# Mutations in a nanobody designed against 3-hydroxyacyl-[acyl-carrier-protein] dehydratase

The target was 3-hydroxyacyl-[acyl-carrier-protein] dehydratase from Hyphomicrobiales.

Target sequence: MRLEYFDIIDSVDVFDLEKGHVEATSTIPDESPVFEGHFPGYPIMPGVLLLEMMNHTAGYLLLGMNNFGRLPFFAGAKKVKIRSFALPGMVMKSTCDLVHDGSGFSITRNSIHIDGKLIADAELTMMLMDFPSPELPVLVRERARRHGVEMGMMS

Starting nanobody, numbered sequentially along the chain: ELQLVESGGGLVQAGGSLTVSCAASGFIPTALLSGWSRQAPGKERELVAAIDVFGEIIYADTVKGRFTISRDNAKNTLYLQMNSLKPEDTAMYYCAKEVPFGIVSETYWGQGTQVTVSG

Structure prediction before any mutation:
């Protein structure tokens, strides 16, 4: 089973590089291959997919901070808490705040809310690398545009 | 660059046991999901077992109770212990790791190791 086949992020609603803050929204689909094994009769969003949503939200922040010039990658998570179930049809609001940037890595504080209730949160460690292929920066920029992220200076 | 290499496949009689291994090398980013898939001749690749970053494990119904996934973080190695093997388990077994990179996710695959169950 692949981790996920639906688009984790539907839109980026707040993209504030000066404050180091990104907010994104995703609606959990009513039907998905994800729910076939988790759990029959009781579809629940797996916690690892909530963590992936946090990773992509932090990815937007870090891509924006380096002007989409280098690729952020997940290096670890701490203080991960899954506090409530996330169910089909619910609307998730994912928030990322920069905590630390420097010395070769970045730390972000990430949370997911549904209807204003905190359902999951984590502290992520992210690092930067060169893009491994010339096609990937194009894909990343096109996906960002589809999610509502305006491209700033790209050089 | 992350590289995955499977080993331990071979020929085994029905009812027997076999362990396959997947060694990760190169740059080893943190995977959100690691696991085993298999592909029999003329069939699509199917999930066998997966373990996520939290240690939660999923098995395909066809292998529950017979197969066990585990990992050794010190050796960067993922294992699949296969017991009570059946001819239907004959397939190429592939290791995979799913890694988030920015706003995309990438799946890295090994080359596969053949498991053949006779009888």
């Amino acid at each position: 089973m692949r981790l996920e086949y639906f688009d984790i992020i539907d839109s980026v609603d707040v993209f504030d590089l000066e404050k180091g803050h990104v907010e994104a929204t995703s609606t959990i689909p009513d039907e998905s291959p994800v729910f076939e094994g988790h759990f029959p009769g009781y579809p629940i969003m797996p916690g690892v997919l909530l963590l992936e949503m946090m990773n992509h939200t932090a990815g937007y922040l870090l891509l924006g901070m380096n002007n989409f010039g280098r690729l952020p990658f997940f290096a670890g998570a701490k203080k991960v808490k899954i506090r409530s179930f996330a169910l089909p049809g619910m609307v998730m609001k994912s928030t990322c705040d920069l905590v630390h940037d420097g010395s070769g890595f970045s730390i972000t504080r990430n949370s997911i809310h549904i209807d204003g209730k905190l359902i999951a949160d984590a502290e992520l460690t992210m690092m930067l690398m060169d893009f491994p292929s010339p096609e990937l920066p194009v894909l990343v920029r096109e996906r960002a545009r589809r999610h509502g992220v305006e491209m700033g200076m790209m050089s | 660059e992350l590289q995955l290499v499977e080993s331990g496949g071979g020929l085994v009689q029905a009812g027997g046991s076999l362990t396959v291994s997947c060694a990760a090398s190169g740059f080893i980013p943190t995977a959100l999901l690691s696991g085993w898939s298999r592909q029999a001749p003329g069939k699509e690749r199917e999930l066998v077992a997966a373990i996520d970053v939290f240690g939660e494990i999923i098995y395909a119904d066809t292998v529950k109770g017979r197969f066990t996934i585990s990992r050794d973080n010190a050796k960067n190695t993922l294992y699949l212990q296969m017991n009570s093997l059946k001819p239907e388990d004959t397939a190429m077994y592939y290791c995979a790791k799913e890694v988030p990179f920015g706003i995309v996710s990438e799946t890295y695959w090994g080359q596969g190791t053949q498991v053949t169950v006779s009888g």

All structures and binding effects described here were predicted by a model, and experiments might show something different.

1. The first trial put leucine in place of Pro29, a CDR1 residue that only grazed target Phe73. The mutation was predicted to diminish binding, so the starting design remained the parent. The variant could not be placed reliably; proline may have mattered more for the shape of the loop than for its contact.

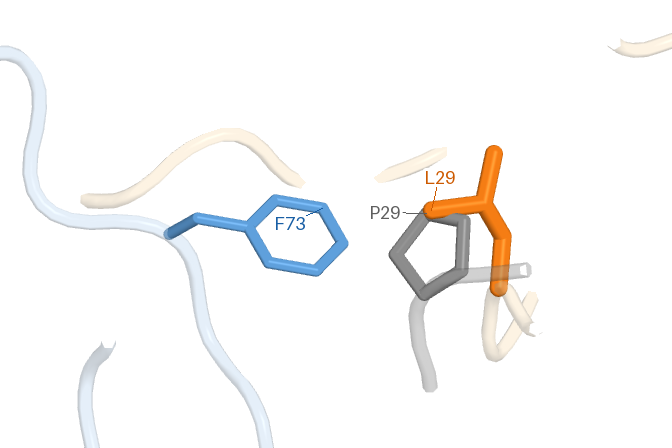
Leucine in place of Pro29 near target Phe73, with the old side chain gray, the new one orange and the target blue. These views use one predicted model apiece and draw its polar contacts as dashes; the text counts only contacts that most of the models share.

2. Tyrosine in place of Thr30, methionine in place of Val53 and asparagine in place of Ile103 were tried together. Thr30 had touched target Phe74 and hydrogen-bonded to the Ala75 backbone, while Val53 in CDR2 brushed Leu51. Ile103 in CDR3 had sat among the target's helical residues Gly59, Tyr60, Leu63, Val140, Arg143 and Ala144. The variant came out behind in the prediction and was dropped. Its pose was uncertain. A polar amide probably suited that largely nonpolar pocket poorly, although its effect was not isolated.

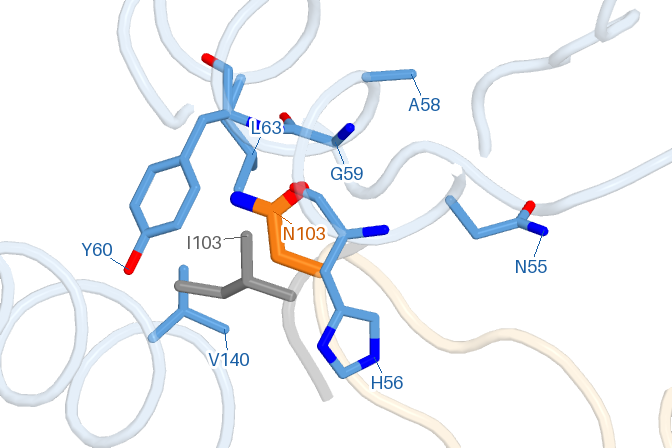
Asparagine in place of Ile103, overlaid on the parent's pose near target Gly59, Tyr60, Leu63 and Val140.

3. This trial combined tyrosine in place of Phe27, valine in place of Leu33 and lysine in place of Gly102. Phe27 had rested against target Phe73 and Leu33 against Leu3, while Gly102 shared a backbone hydrogen bond with Pro72. Together the mutations were predicted to diminish binding, and none was kept. No dependable structure emerged, but lysine may have crowded a point where the two backbones met.

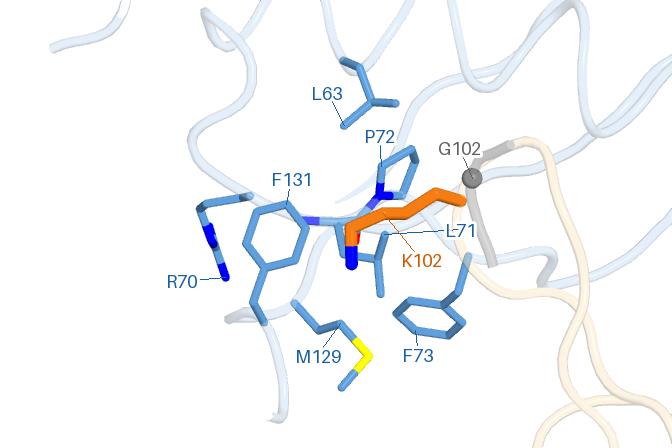
Lysine in place of Gly102, overlaid on the parent's pose near target Leu71, Pro72 and Phe73.

4. Tyrosine in place of Ile103 altered only the residue lodged between target Tyr60, Leu63, Val140 and their neighbours. The parent came out ahead in the prediction and was retained. The new contacts could not be assigned, though the ring was plausibly too large for the space between the helices.

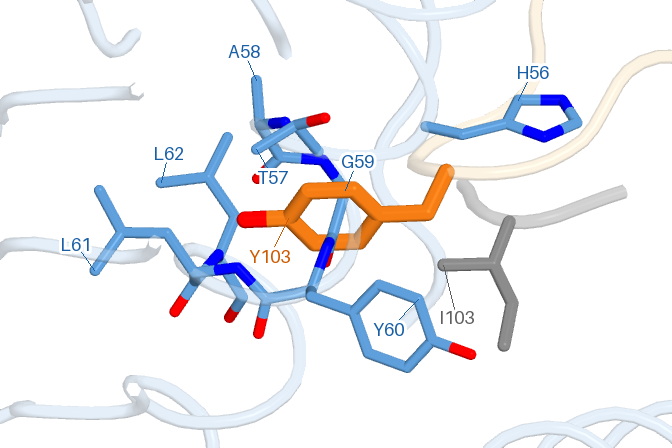
Tyrosine in place of Ile103, overlaid on the parent's pose near target His56, Gly59 and Tyr60.

5. Glutamate in place of Val104 introduced a charge at a CDR3 position that lay against target Arg143. It was predicted to diminish binding and was discarded. Without a trustworthy pose, there was no evidence of a salt bridge to the arginine, and the cost of partly burying a carboxylate may have dominated.

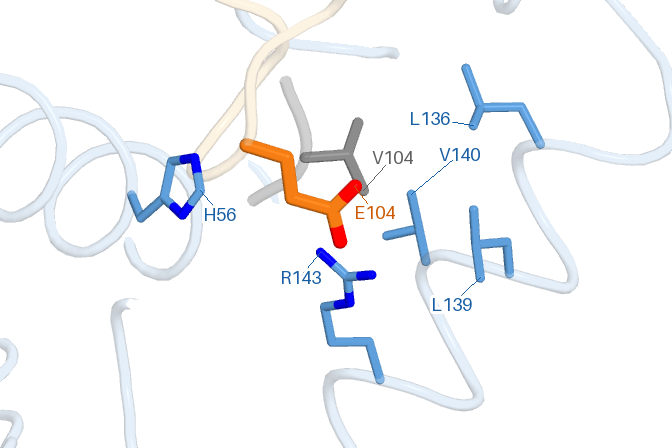
Glutamate in place of Val104, overlaid on the parent's pose near target Leu139, Val140 and Arg143.

6. Serine in place of Pro100 removed a CDR3 ring that contacted target Asn55 and Phe74. The mutation was predicted to boost binding greatly, and this variant became the parent. Ser100 stayed against Asn55, hydrogen-bonded to target Glu52 and formed a backbone hydrogen bond with Phe74. Serine has both a hydroxyl and the backbone NH that proline lacks, and the new bonds apparently outweighed the lost contacts of binder Leu33 with Leu3 and binder Val104 with Arg143.

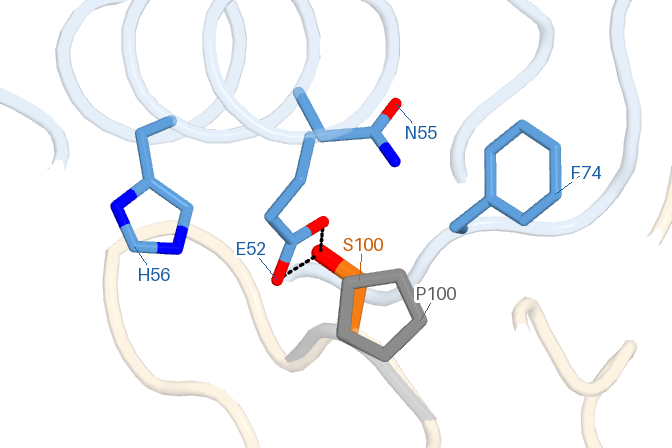
Serine in place of Pro100, with target Glu52, Asn55, His56 and Phe74.

7. Valine in place of Ile103 shortened a side chain that now touched target His56, Gly59, Tyr60, Leu63, Val140 and Arg143. The variant came out behind in the prediction, so isoleucine stayed. Valine preserved most of these contacts and the backbone hydrogen bond to Arg143, but no longer nestled against that residue, and binder Ser105 lost its bond to His56. The smaller side chain probably underfilled the pocket.

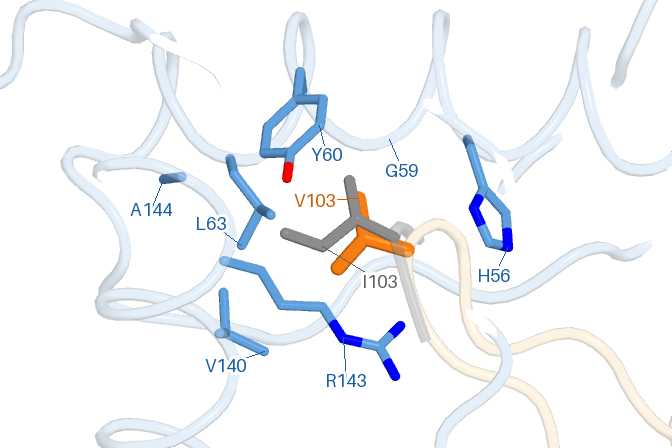
Valine in place of Ile103, with target Tyr60, Leu63, Val140 and Arg143.

8. Isoleucine in place of Phe101 replaced a CDR3 ring lying on target Leu71, Phe73 and Met129. Predicted binding was essentially unchanged, and the parent was kept. Ile101 reached Leu71 and Phe73 but not Met129, while binder Leu32 gained contact with Val48 and binder Ser100 with Phe74. This patch seemed to accept a nonpolar side chain with or without a ring.

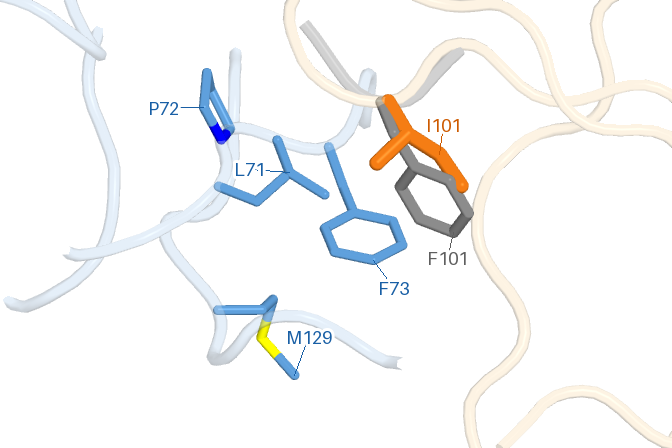
Isoleucine in place of Phe101, with target Leu71, Pro72, Phe73 and Met129.

9. Asparagine in place of Asp52 neutralised a CDR2 residue that touched target Val48. Binding was predicted to diminish, and aspartate was retained. Asn52 touched both Val48 and Met45, and the binder made further contacts with target Phe39 and Tyr42. These additions did not explain the decline.

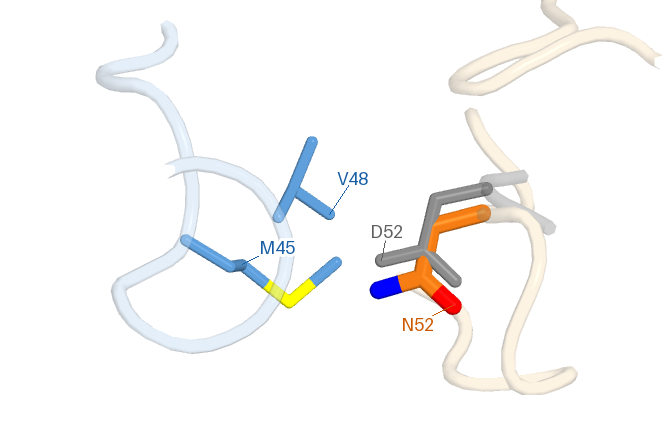
Asparagine in place of Asp52, with target Met45 and Val48.

10. Glycine in place of Phe27 deleted the CDR1 side chain that leaned on target Phe73 and Met129. This variant fell behind in the prediction and was set aside. Gly27 made no lasting contact with the target, and binder Glu98 came close to the like-charged target Glu52. Both the lost nonpolar contact and the repulsion may have contributed.

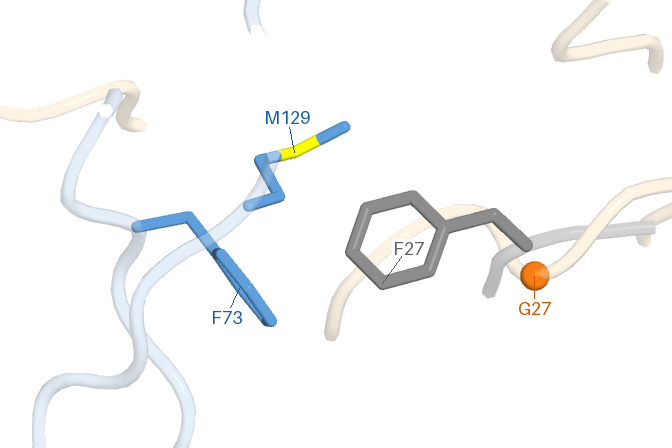
Glycine in place of Phe27, with target Phe73 and Met129.

11. CDR3 received aspartate in place of Glu98, leucine in place of Phe101 and histidine in place of Gly102. Glu98 had touched target Arg2 and Leu3 and hydrogen-bonded to their backbone, Phe101 had covered Leu71, Phe73 and Met129, and Gly102 had bonded to Pro72. The combination came out far behind in the prediction and was dropped. Its placement was unreliable. As in trial 3, a bulky residue at position 102 was a plausible but unproven cause.

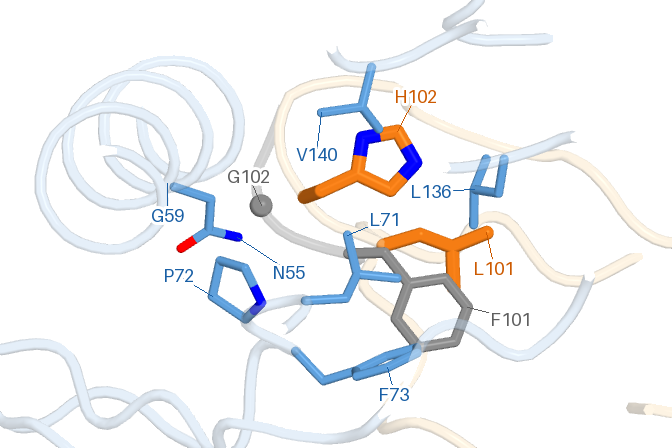
Histidine in place of Gly102 and leucine in place of Phe101, with target Leu71, Pro72 and Phe73.

12. Methionine in place of Thr30 was combined with arginine in place of both Phe54 and Ser100. Thr30 had contacted target Phe74 and Ala75; Phe54 in CDR2 had met Gly47, Leu51 and Val80; and Ser100 had engaged Glu52, Asn55 and Phe74. These mutations were predicted to diminish binding sharply, and the parent stood. No pose could be trusted, but long, charged side chains probably fitted poorly on the nonpolar patch or in the space serine had occupied.

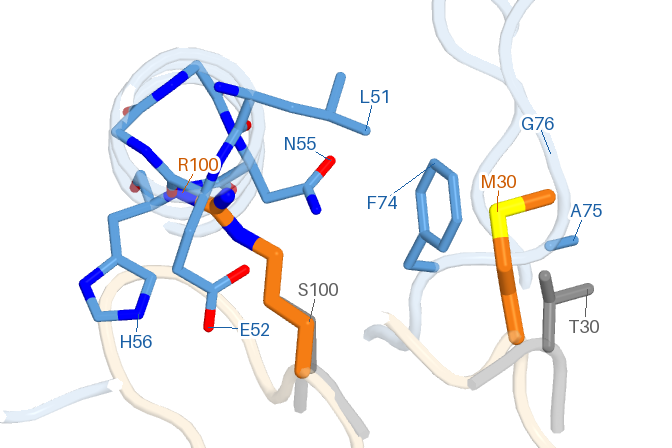
Arginine in place of Ser100 and methionine in place of Thr30, overlaid on the parent's pose near target Glu52, Asn55, Phe74 and Ala75.

13. Tyrosine in place of Glu98 exchanged the acid that bonded to the backbone of target Arg2 and Leu3. The variant came out ahead in the prediction and became the parent. The pose shifted, with Tyr98 settling against target Phe6, Phe35, His38 and Glu52 and hydrogen-bonding to the last. Binder Leu32, Leu33 and Leu47 gained contacts with Val48, Phe39 and Tyr42, respectively, although Val104 left target Leu139 and Ser105 lost its bond to His56. Tyrosine probably suited the aromatic surroundings and offered Glu52 a donor instead of a like charge.

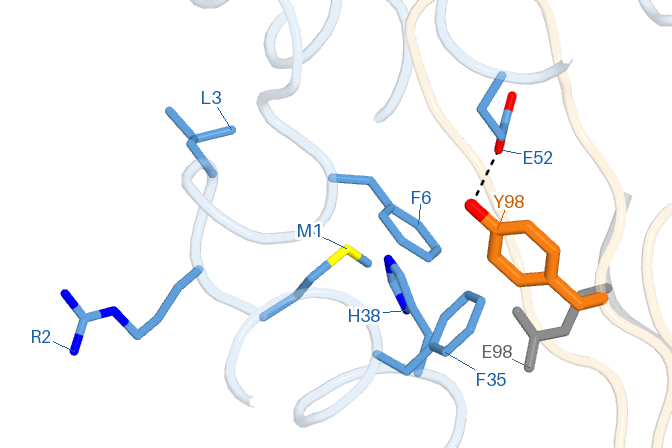
Tyrosine in place of Glu98, with target Arg2, Leu3, Phe6, Phe35, His38 and Glu52.

14. This trial introduced lysine in place of Phe54, arginine in place of Lys97 and asparagine in place of Ser105. Phe54 had covered target Gly47, Leu51 and Val80, Lys97 had skimmed Phe39, and Ser105 had hydrogen-bonded to Glu52. The set was predicted to diminish binding and was not adopted. Asn105 bonded to target Glu52, His56 and the Glu4 backbone and touched Phe6, but Lys54 retained only Val80 and Arg97 found no stable partner. Losing the ring at position 54 may have outweighed the added bonds.

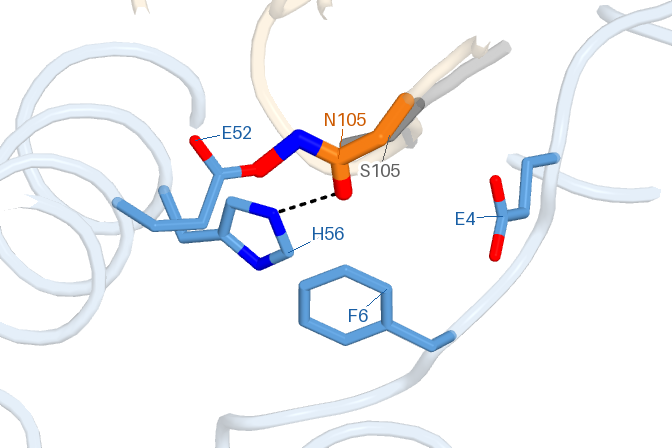
Asparagine in place of Ser105, with target Glu4, Phe6, Glu52 and His56.

15. Leucine in place of both Phe54 and Val104 accompanied isoleucine in place of Phe101. The phenylalanines had occupied their patches around target Leu51 and Phe73, whereas Val104 only brushed residues such as His56 and Val140. The variant came out about level in the prediction, leaving the parent in place. Leu54 lost target Gly47 and Ile101 lost Met129, while Leu104 touched Leu139 and Val140 and made a backbone hydrogen bond to His56. With all three positions still nonpolar, gains and losses may have cancelled.

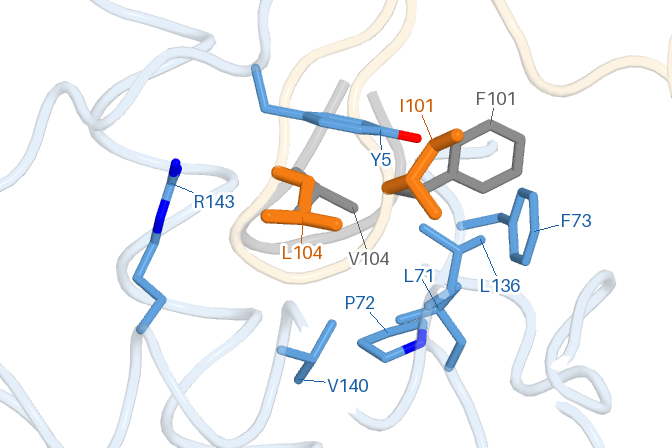
Leucine in place of Val104 and isoleucine in place of Phe101, with target Leu71, Phe73, Val140 and Arg143.

16. Proline in place of Ser100, isoleucine in place of Phe101 and valine in place of Glu106 were made together. Ser100 had hydrogen-bonded to target Glu52 and Phe74, Phe101 had touched Leu71, Phe73 and Met129, and Glu106 had scarcely reached Met1. The combination was predicted to boost binding, and all three mutations passed into the new parent. In a shifted pose, Pro100 lay against target Asn55 and Phe74, Ile101 against Leu71 and Phe73, and Val106 against Tyr5. Binder Thr30 gained a backbone hydrogen bond with Phe74, perhaps compensating for the one serine had made. No single mutation could be credited, but the contrast with trial 6 suggested that the preference at position 100 depended on its surroundings.

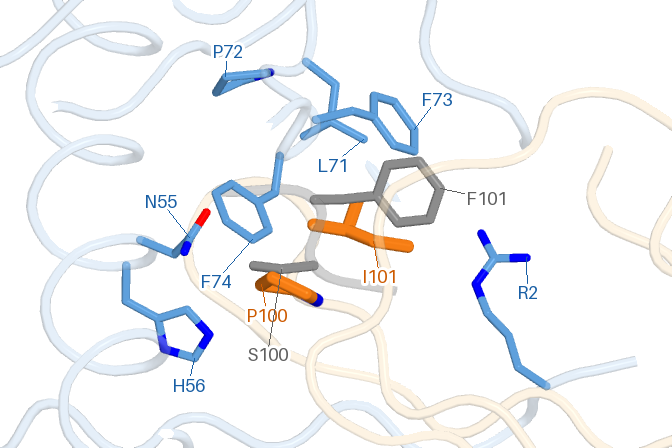
Isoleucine in place of Phe101 and proline in place of Ser100, with target Asn55, Leu71, Phe73 and Phe74.

17. Leucine in place of Phe27 was tested with methionine in place of Pro100 and alanine in place of Ile103. Phe27 had contacted target Phe73 and Met129, Pro100 had met Asn55 and Phe74, and Ile103 had filled the helical pocket. The prediction put this variant behind, and it was dropped. Met100 added contact with target Glu52 and a backbone bond with Phe74, but Leu27 lost Phe73, and Ala103 fell short of Leu63, Val140 and Arg143. An underfilled pocket was a likely contributor, consistent with trial 7.

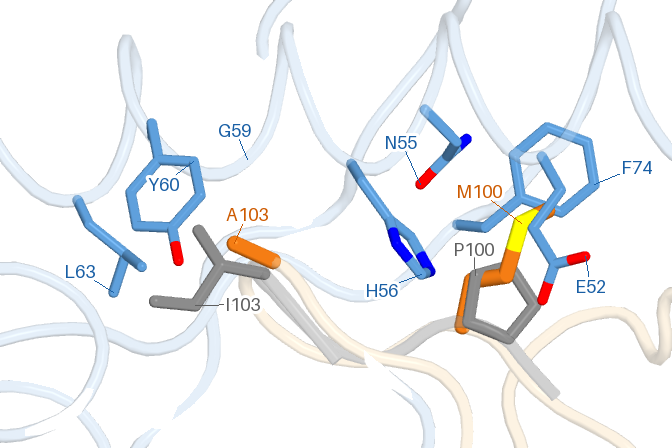
Alanine in place of Ile103 and methionine in place of Pro100, with target Glu52, Asn55, Tyr60, Leu63 and Phe74.

18. CDR3 was given asparagine in place of Gly102, tryptophan in place of Val104 and valine in place of Ser105. Gly102 had bonded to target Pro72, Val104 had touched Tyr5 and Phe6, and Ser105 had hydrogen-bonded to Glu52, His56 and the Phe6 backbone. Binding was predicted to diminish greatly, and the parent was kept. The variant could not be positioned with confidence; added bulk and the loss of the serine hydroxyl may both have disturbed the loop's fit.

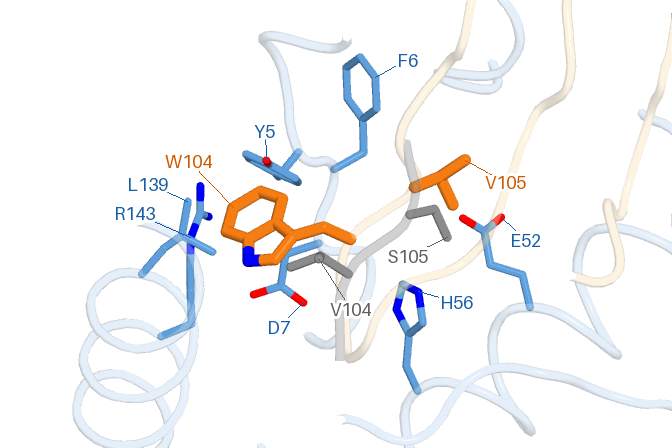
Tryptophan in place of Val104 and valine in place of Ser105, overlaid on the parent's pose near target Tyr5, Phe6, Glu52 and His56.

The best design was that of trial 16, which came out far ahead of the start in the prediction and had a confidently modelled interface. It carried tyrosine in place of Glu98, isoleucine in place of Phe101 and valine in place of Glu106, with position 100 back at proline.

Final sequence: ELQLVESGGGLVQAGGSLTVSCAASGFIPTALLSGWSRQAPGKERELVAAIDVFGEIIYADTVKGRFTISRDNAKNTLYLQMNSLKPEDTAMYYCAKYVPIGIVSVTYWGQGTQVTVSG

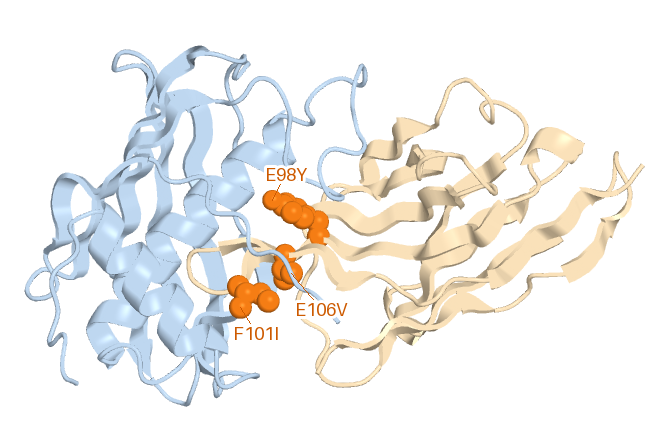
The final complex, with the target pale blue, the binder pale orange and the side chains that differ from the start as orange spheres.

Overall, the predictions favored an interface centred on CDR3. Isoleucine at binder position 103 suited the pocket around target Tyr60, Leu63 and Val140 better than valine or tyrosine did. Tyrosine was preferred to glutamate at 98, where it joined Ser105 in hydrogen-bonding to target Glu52. Position 101 accepted phenylalanine or isoleucine against target Leu71 and Phe73, and position 100 took serine or proline according to context. Valines at 104 and 106 lay against target Tyr5, although the benefit of Val106 was never isolated. Outside CDR3, the favored designs kept Phe27 on target Phe73, Thr30 along the strand at Phe74 and Ala75, aspartate at binder position 52, and a large nonpolar residue at 54 against target Leu51 and Val80.

The predictions argued against glycine at binder position 27, leucine at 29, asparagine at 52 and glutamate at 104. On the weaker evidence of combined mutations, they also disfavored a positive charge at 54 and the replacement of Gly102, where the binder's backbone met that of target Pro72.